The target is a YtkA-like domain-containing protein from Bacteriovoracales.

Target sequence: MKKLIALTIALFSLNAFSHCPNEIVLEQGELCFNYTWTNGPHLNGAHGGGHHHMMKNTGRPMASTLEVAFWKHGDSTHAPVQIEGLRIYPWMIMNNGMEHGSRPETLTYDSARGIYIVSDLYFSKMMGYWEVRFAVLAGSDFDPKSDYVQKFEVEFK

Starting binder: DVRRDFRRFVAELRAEGPDPSAGLVLELFANYERTELERAARRGGPEAARRLKREFARVIREEAPRL

All structures and binding outcomes here are computed predictions rather than measurements.

## Step 1: E33K

E33K reverses a charge on the binder's second helix, where E33 makes no lasting contact with the target. As long as E33K is included, the binder is predicted to fall far short of the incumbent, the best design so far, which here is the starting one. The variant cannot be placed reliably on the target, and the contacts do not explain why. A change is carried forward only if it beats the incumbent, so E33 stays.

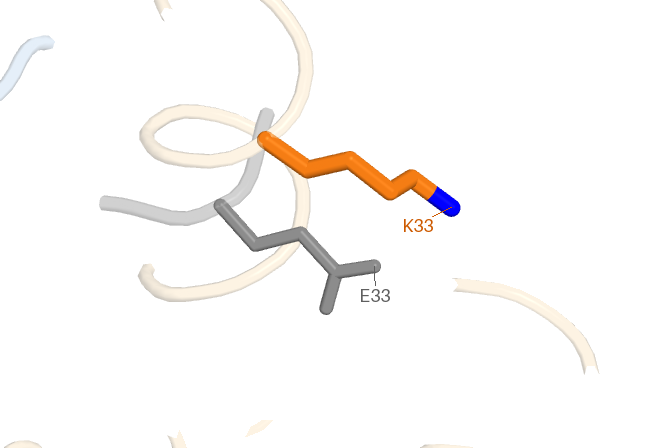
Position 33 in E33K, with the old side chain gray and the new one orange; target residues, blue in these close-ups, are too distant to appear here. In every panel, a dashed line is a polar contact in that particular model; the description keeps to bonds found in a majority of the models.

## Step 2: F9M

F9, on the first helix, rests against target M94, M98 and M126. After F9M, the binder is expected to hold on more loosely than the incumbent does. Its placement becomes uncertain. Methionine is also hydrophobic, but a flexible chain probably fills this space less well than a flat, rigid phenyl ring.

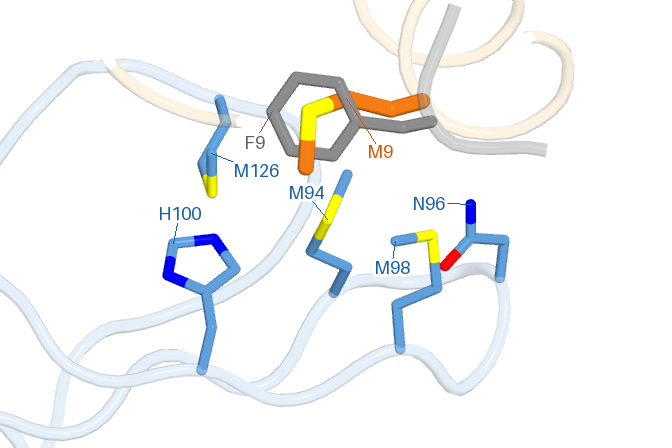
F9M with target M94, M98, H100 and M126.

## Step 3: T35R

T35, on the second helix, lies against target W91 and H100 and hydrogen bonds to the backbone of target G101. What T35R produces is much weaker predicted binding. No dependable bound arrangement emerges. Threonine offers a hydroxyl and a methyl close to the helix, and arginine is probably too long for so snug a site.

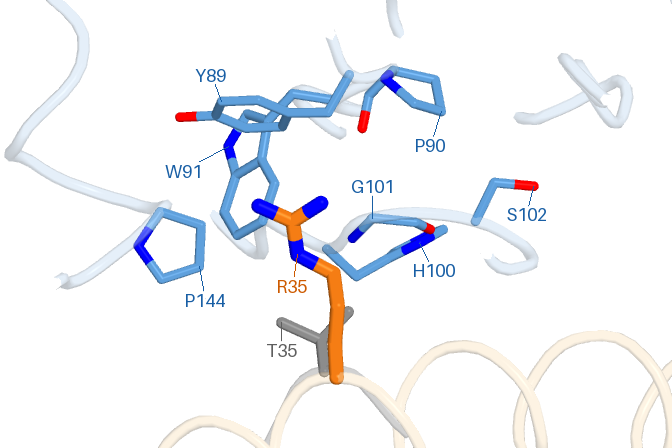
T35R laid onto the earlier design's pose, with target W91, H100, G101 and P144.

## Step 4: G17S

G17 sits in the loop after the first helix and has no regular partner on the target. As for G17S, the binder ends up binding far better in the prediction, and the variant becomes the incumbent. S17 has no regular partner either, so direct contacts do not explain the gain. Serine allows fewer backbone conformations than glycine and may steady the loop.

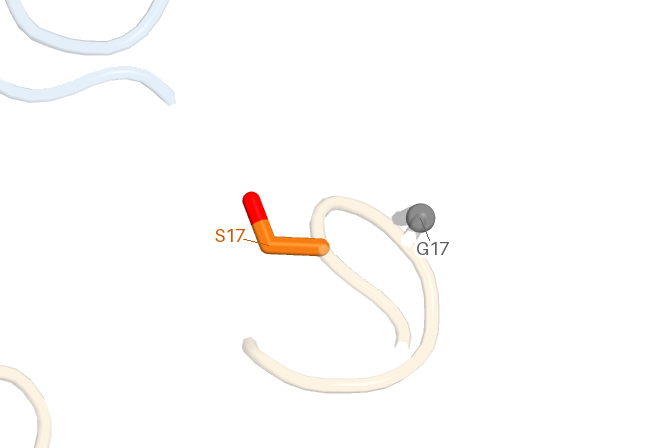
G17S, with the old binder laid onto the new pose and no target residue near enough to draw.

## Step 5: R43F

In the incumbent, R43 on the second helix only grazes target D143. With R43F included, the binder is predicted to underperform the incumbent. F43 does lie against target F142 and D143, but added contact is not always a gain. An uncharged ring is probably a poorer neighbour for an aspartate than arginine is.

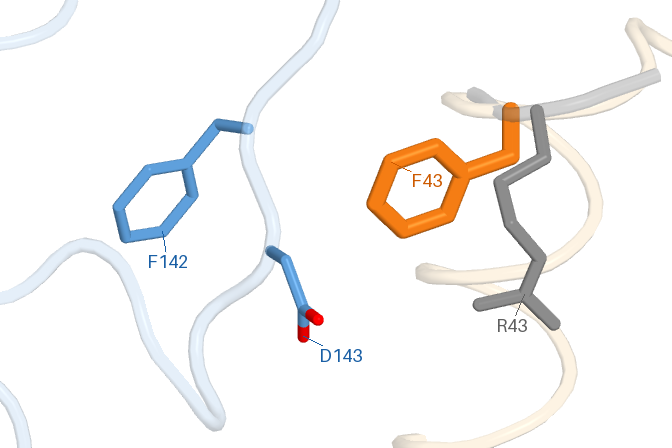
R43F with target F142 and D143.

## Step 6: T35Q

T35Q replaces the threonine that touches target W91 and H100 and bonds to the target's G101 backbone. After this change, the modelled binder grips far more loosely than the incumbent. Where it sits is unclear. Glutamine is neutral and can hydrogen bond, so the problem at this position seems to be size and shape more than charge.

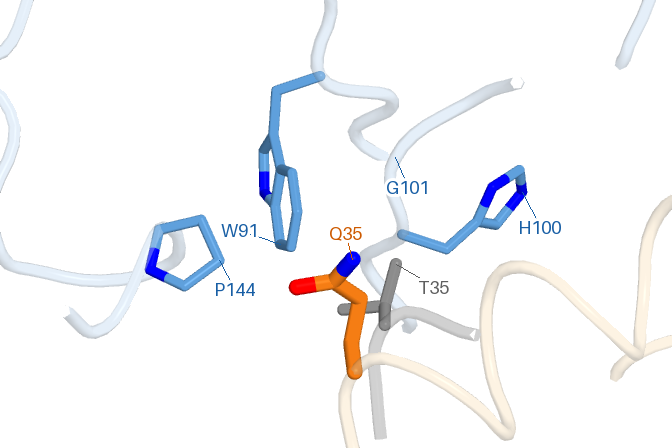
T35Q with target W91, H100, G101 and P144.

## Step 7: R34Q

R34, on the second helix, hydrogen bonds to the backbone of target S102 and leans on target P104. What R34Q produces is a large drop in predicted binding. The variant finds no well-defined position on the target. Glutamine probably lacks the reach, and the positively charged donor group, that let arginine engage this loop.

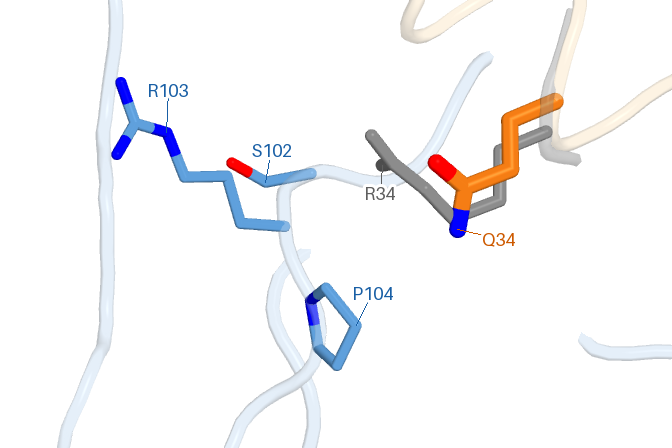
R34Q with target S102, R103 and P104.

## Step 8: E16Y

E16, on the first helix, touches target K125 and M127 and forms a salt bridge with that lysine. As for E16Y, the binder is expected to end up binding worse. Y16 touches the same residues and hydrogen bonds to the lysine, while binder R42 no longer sits near the like charge of target R87. Even so, a neutral hydrogen bond appears to be a poor exchange for the charge pair.

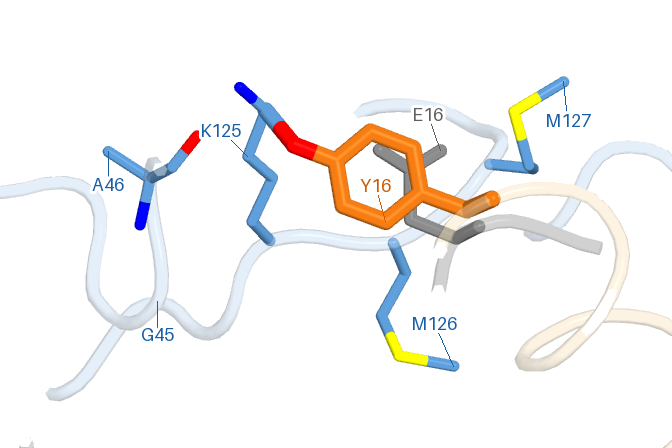
E16Y with target K125, M126 and M127.

## Step 9: F9Y

F9Y adds a hydroxyl to the ring that rests against target M94, M98 and M126. As long as F9Y is included, the binder is predicted to outbind the incumbent, so the change is carried forward with G17S.

Y9 keeps the methionine contacts and also touches and hydrogen bonds to target H100. Binder N31 now meets that histidine too, and binder R42 loses its close approach to target R87. The likely lesson is that tyrosine preserves the ring's fit while putting a polar group where a partner is available.

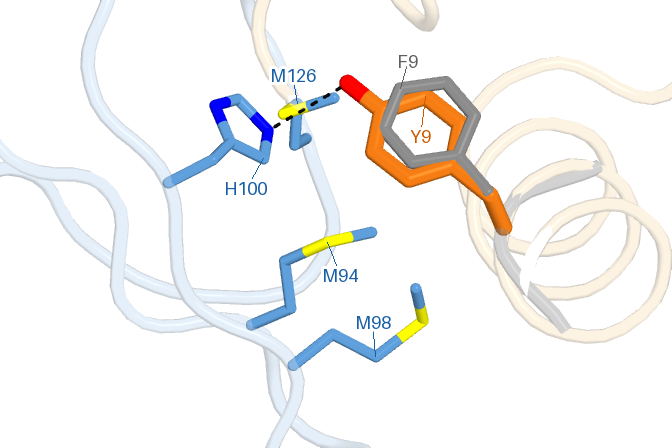
F9Y with target M94, M98, H100 and M126.

## Step 10: L13A

L13, on the first helix, touches target M126. After L13A, the predicted hold on the target is far looser than the incumbent's. A13 still reaches the methionine, but contacts disappear elsewhere: binder E16 with target M126, binder R34 with the target's S102 backbone, and binder R39 with target K145. Losses across both helices suggest that leucine's bulk helps seat the whole binder.

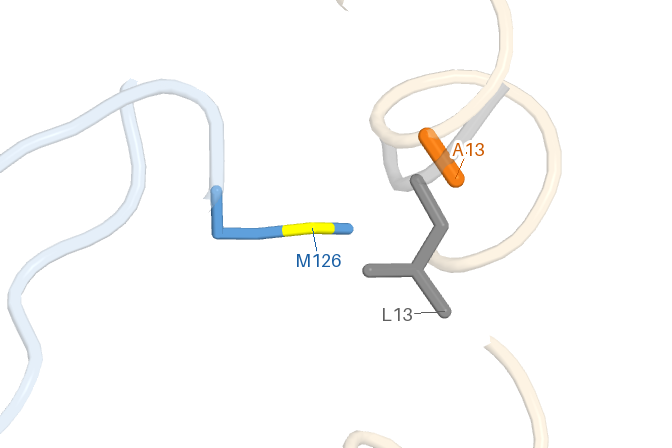
L13A with target M126.

## Step 11: Y32H

Y32, on the second helix, lies against target M98 and H100. What Y32H produces is much weaker binding in the model. The geometry of the complex is left in doubt. Histidine is smaller and more polar than tyrosine, and probably covers the methionine less well.

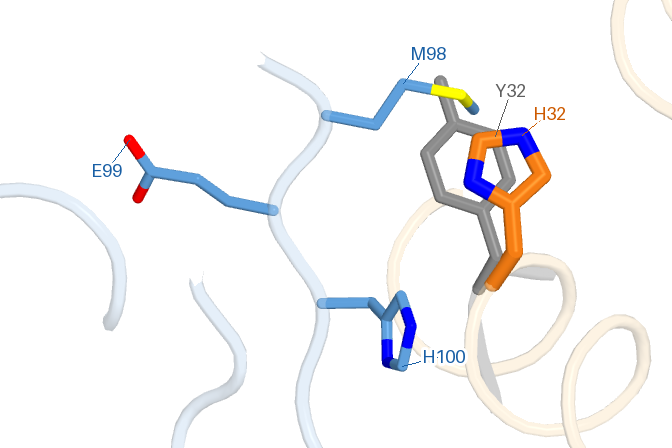
Y32H with target M98, E99 and H100.

## Step 12: D5V

D5, early in the first helix, just brushes target M98. As for D5V, the binder ends up with far worse predicted binding. It has no trustworthy placement, and so faint an original contact does not explain the loss. One possibility is that valine, branched next to the backbone, unsettles the start of the helix.

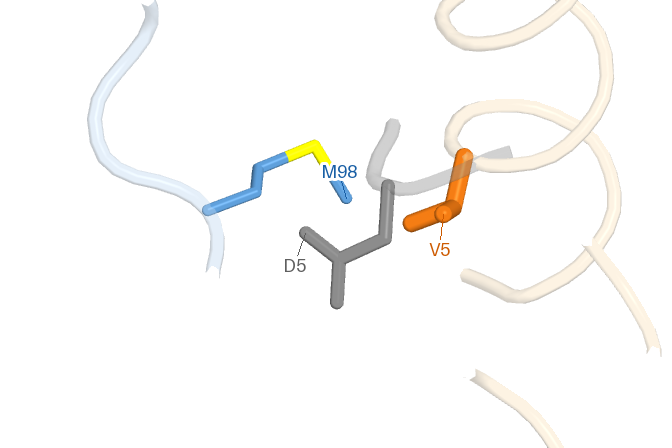
D5V with target M98.

## Step 13: N31H

N31, on the second helix, touches target H100 and S102 and hydrogen bonds to the backbone of target R103. With N31H included, the binder is expected to trail the incumbent.

H31 lies along target H100, G101, S102 and R103, but without the hydrogen bond. Binder R8, A15 and S17 gain contacts with target N96, M127 and A46, respectively. Asparagine's compact amide seems to match this stretch better than a ring does, despite the wider contact.

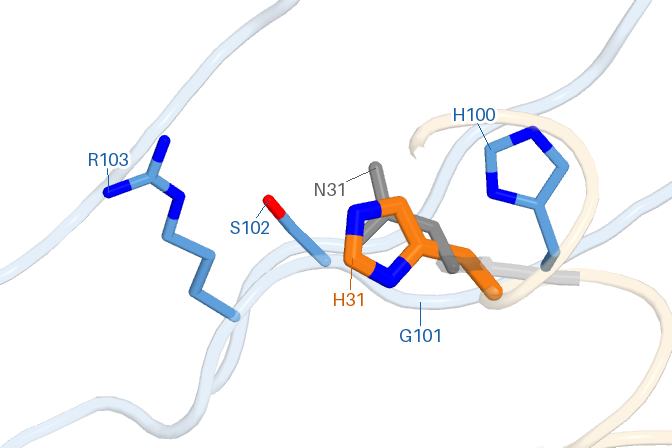
N31H with target H100, G101, S102 and R103.

## Step 14: Y9W

Y9 nestles among target M94, M98 and M126 and hydrogen bonds to target H100. After Y9W, the binder is predicted to hold on far more loosely than the incumbent. No binding mode can be assigned with confidence. Tryptophan lacks the hydroxyl, but so does phenylalanine, so the larger double ring probably also fits badly.

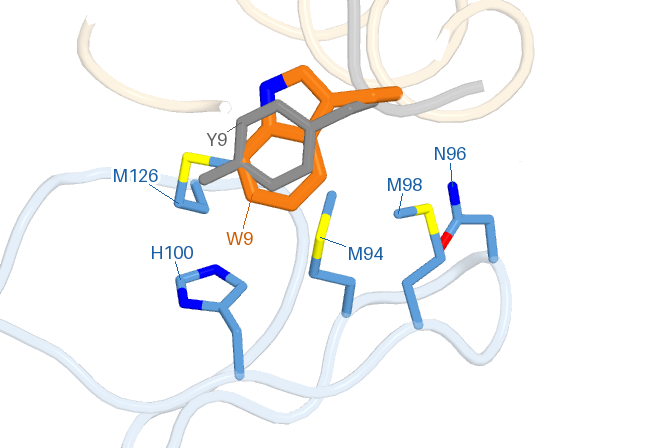
Y9W with target M94, M98, H100 and M126.

## Step 15: P20M

P20 lies in the loop between the first two helices and makes no persistent target contact. What P20M produces is tighter predicted binding, and it joins G17S and F9Y in the incumbent. M20 does not engage the target either, and binder E16 loses its contact with target M126, so the contacts leave the gain unexplained. Removing proline's backbone constraint may let the loop settle more favorably.

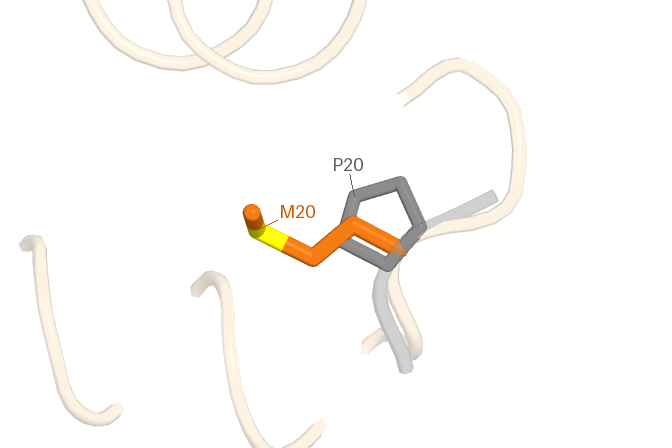
P20M, with no target residue close enough to show.

## Step 16: R34E

R34E reverses the charge of the arginine that bonds to the target's S102 backbone and rests on target P104. As for this change, the modelled binder ends up binding far worse. E34 keeps no stable contact with the target. Glutamate cannot donate a hydrogen bond to a backbone carbonyl, and since neutral glutamine also fares badly, losing arginine probably matters more than gaining negative charge.

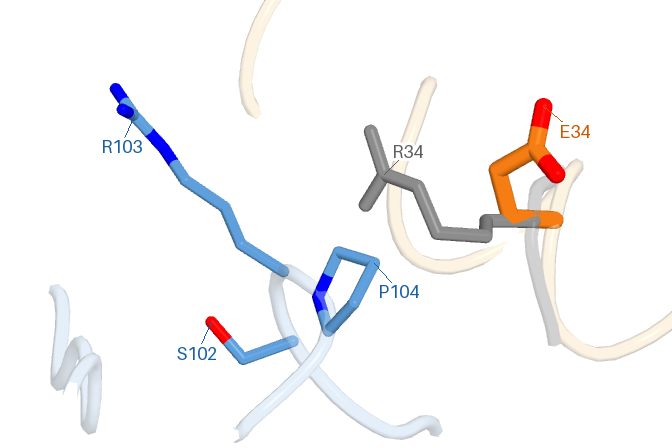
R34E with target S102, R103 and P104.

## Step 17: N31A

In the current incumbent, N31 rests against target H100 and S102. As long as N31A is included, predicted binding falls below the incumbent's. A31 only skims target H100, G101 and S102, and binder R34 loses contact with target P104. With both alanine and histidine doing worse, the site appears to prefer a polar side chain of intermediate size.

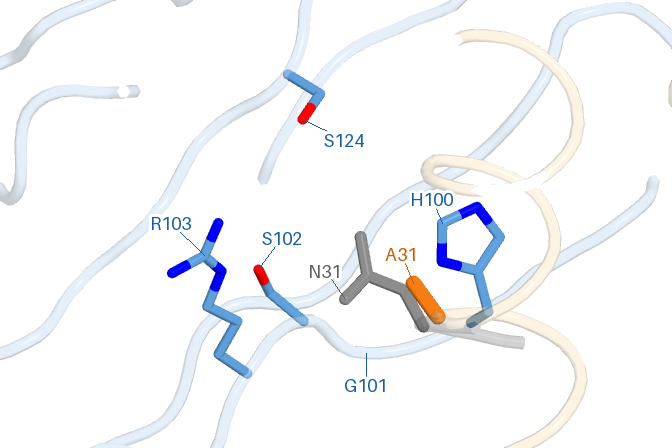
N31A with target H100, G101, S102 and R103.

## Step 18: T35Y

T35Y puts a large ring in place of the threonine that touches target W91 and H100 and bonds to the target's G101 backbone. After T35Y, the binder is expected to hold on far more loosely than the incumbent.

Y35 still touches target W91 and H100, reaches target P144 and K145, and hydrogen bonds to target D143 instead of G101. Binder E16, L28 and R42 gain contacts with target M126, S124 and D143, respectively. However, binder R34 leaves target P104, and the salt bridges from binder E38 to target R87 and from binder R39 to target D143 are lost. The ring probably makes room for itself by displacing more valuable interactions.

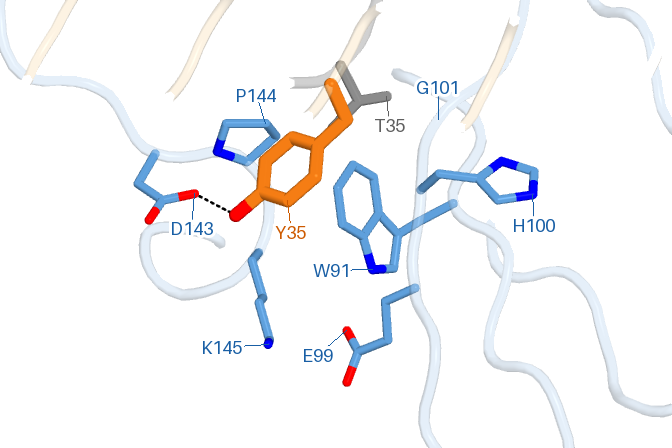
T35Y with target W91, H100, G101, D143, P144 and K145.

## What the target wants

The best design overall carries F9Y/G17S/P20M. It is predicted to bind far better than the start, with a confidently modelled interface.

Final binder: DVRRDFRRYVAELRAESPDMSAGLVLELFANYERTELERAARRGGPEAARRLKREFARVIREEAPRL

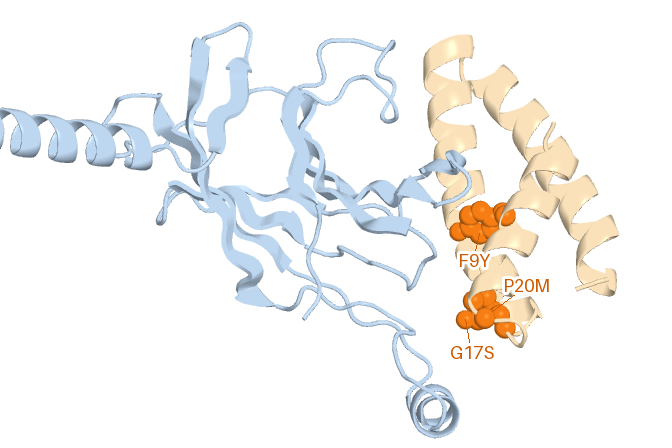
The final complex, with the target pale blue, the binder pale orange and the side chains that differ from the start as orange spheres.

On the first helix, the predictions favor tyrosine at binder position 9, against target M94 and M98 and bonded to target H100. They also favor leucine's bulk at 13 and glutamate at 16, paired with target K125. Binder R8 bonds to target N96 and binder E12 touches target M94, N96 and M127, though neither position is varied.

On the second helix, the predictions favor a compact amide at 31, tyrosine at 32, arginine at 34 and a small threonine at 35. Together these cover target W91, M98 and the stretch from H100 to P104. Around them, binder E27, E38 and R39, also unvaried, form salt bridges with target R103, R87 and D143, respectively.

The predictions argue against longer or bulkier side chains at binder position 35, methionine or tryptophan at 9, and aromatic rings in place of the charges at 16 and 43. More contact alone is no guide. Residues with little or no target contact matter as well: the predictions favor keeping binder D5 and E33, and placing serine at 17 and methionine at 20 in the loop.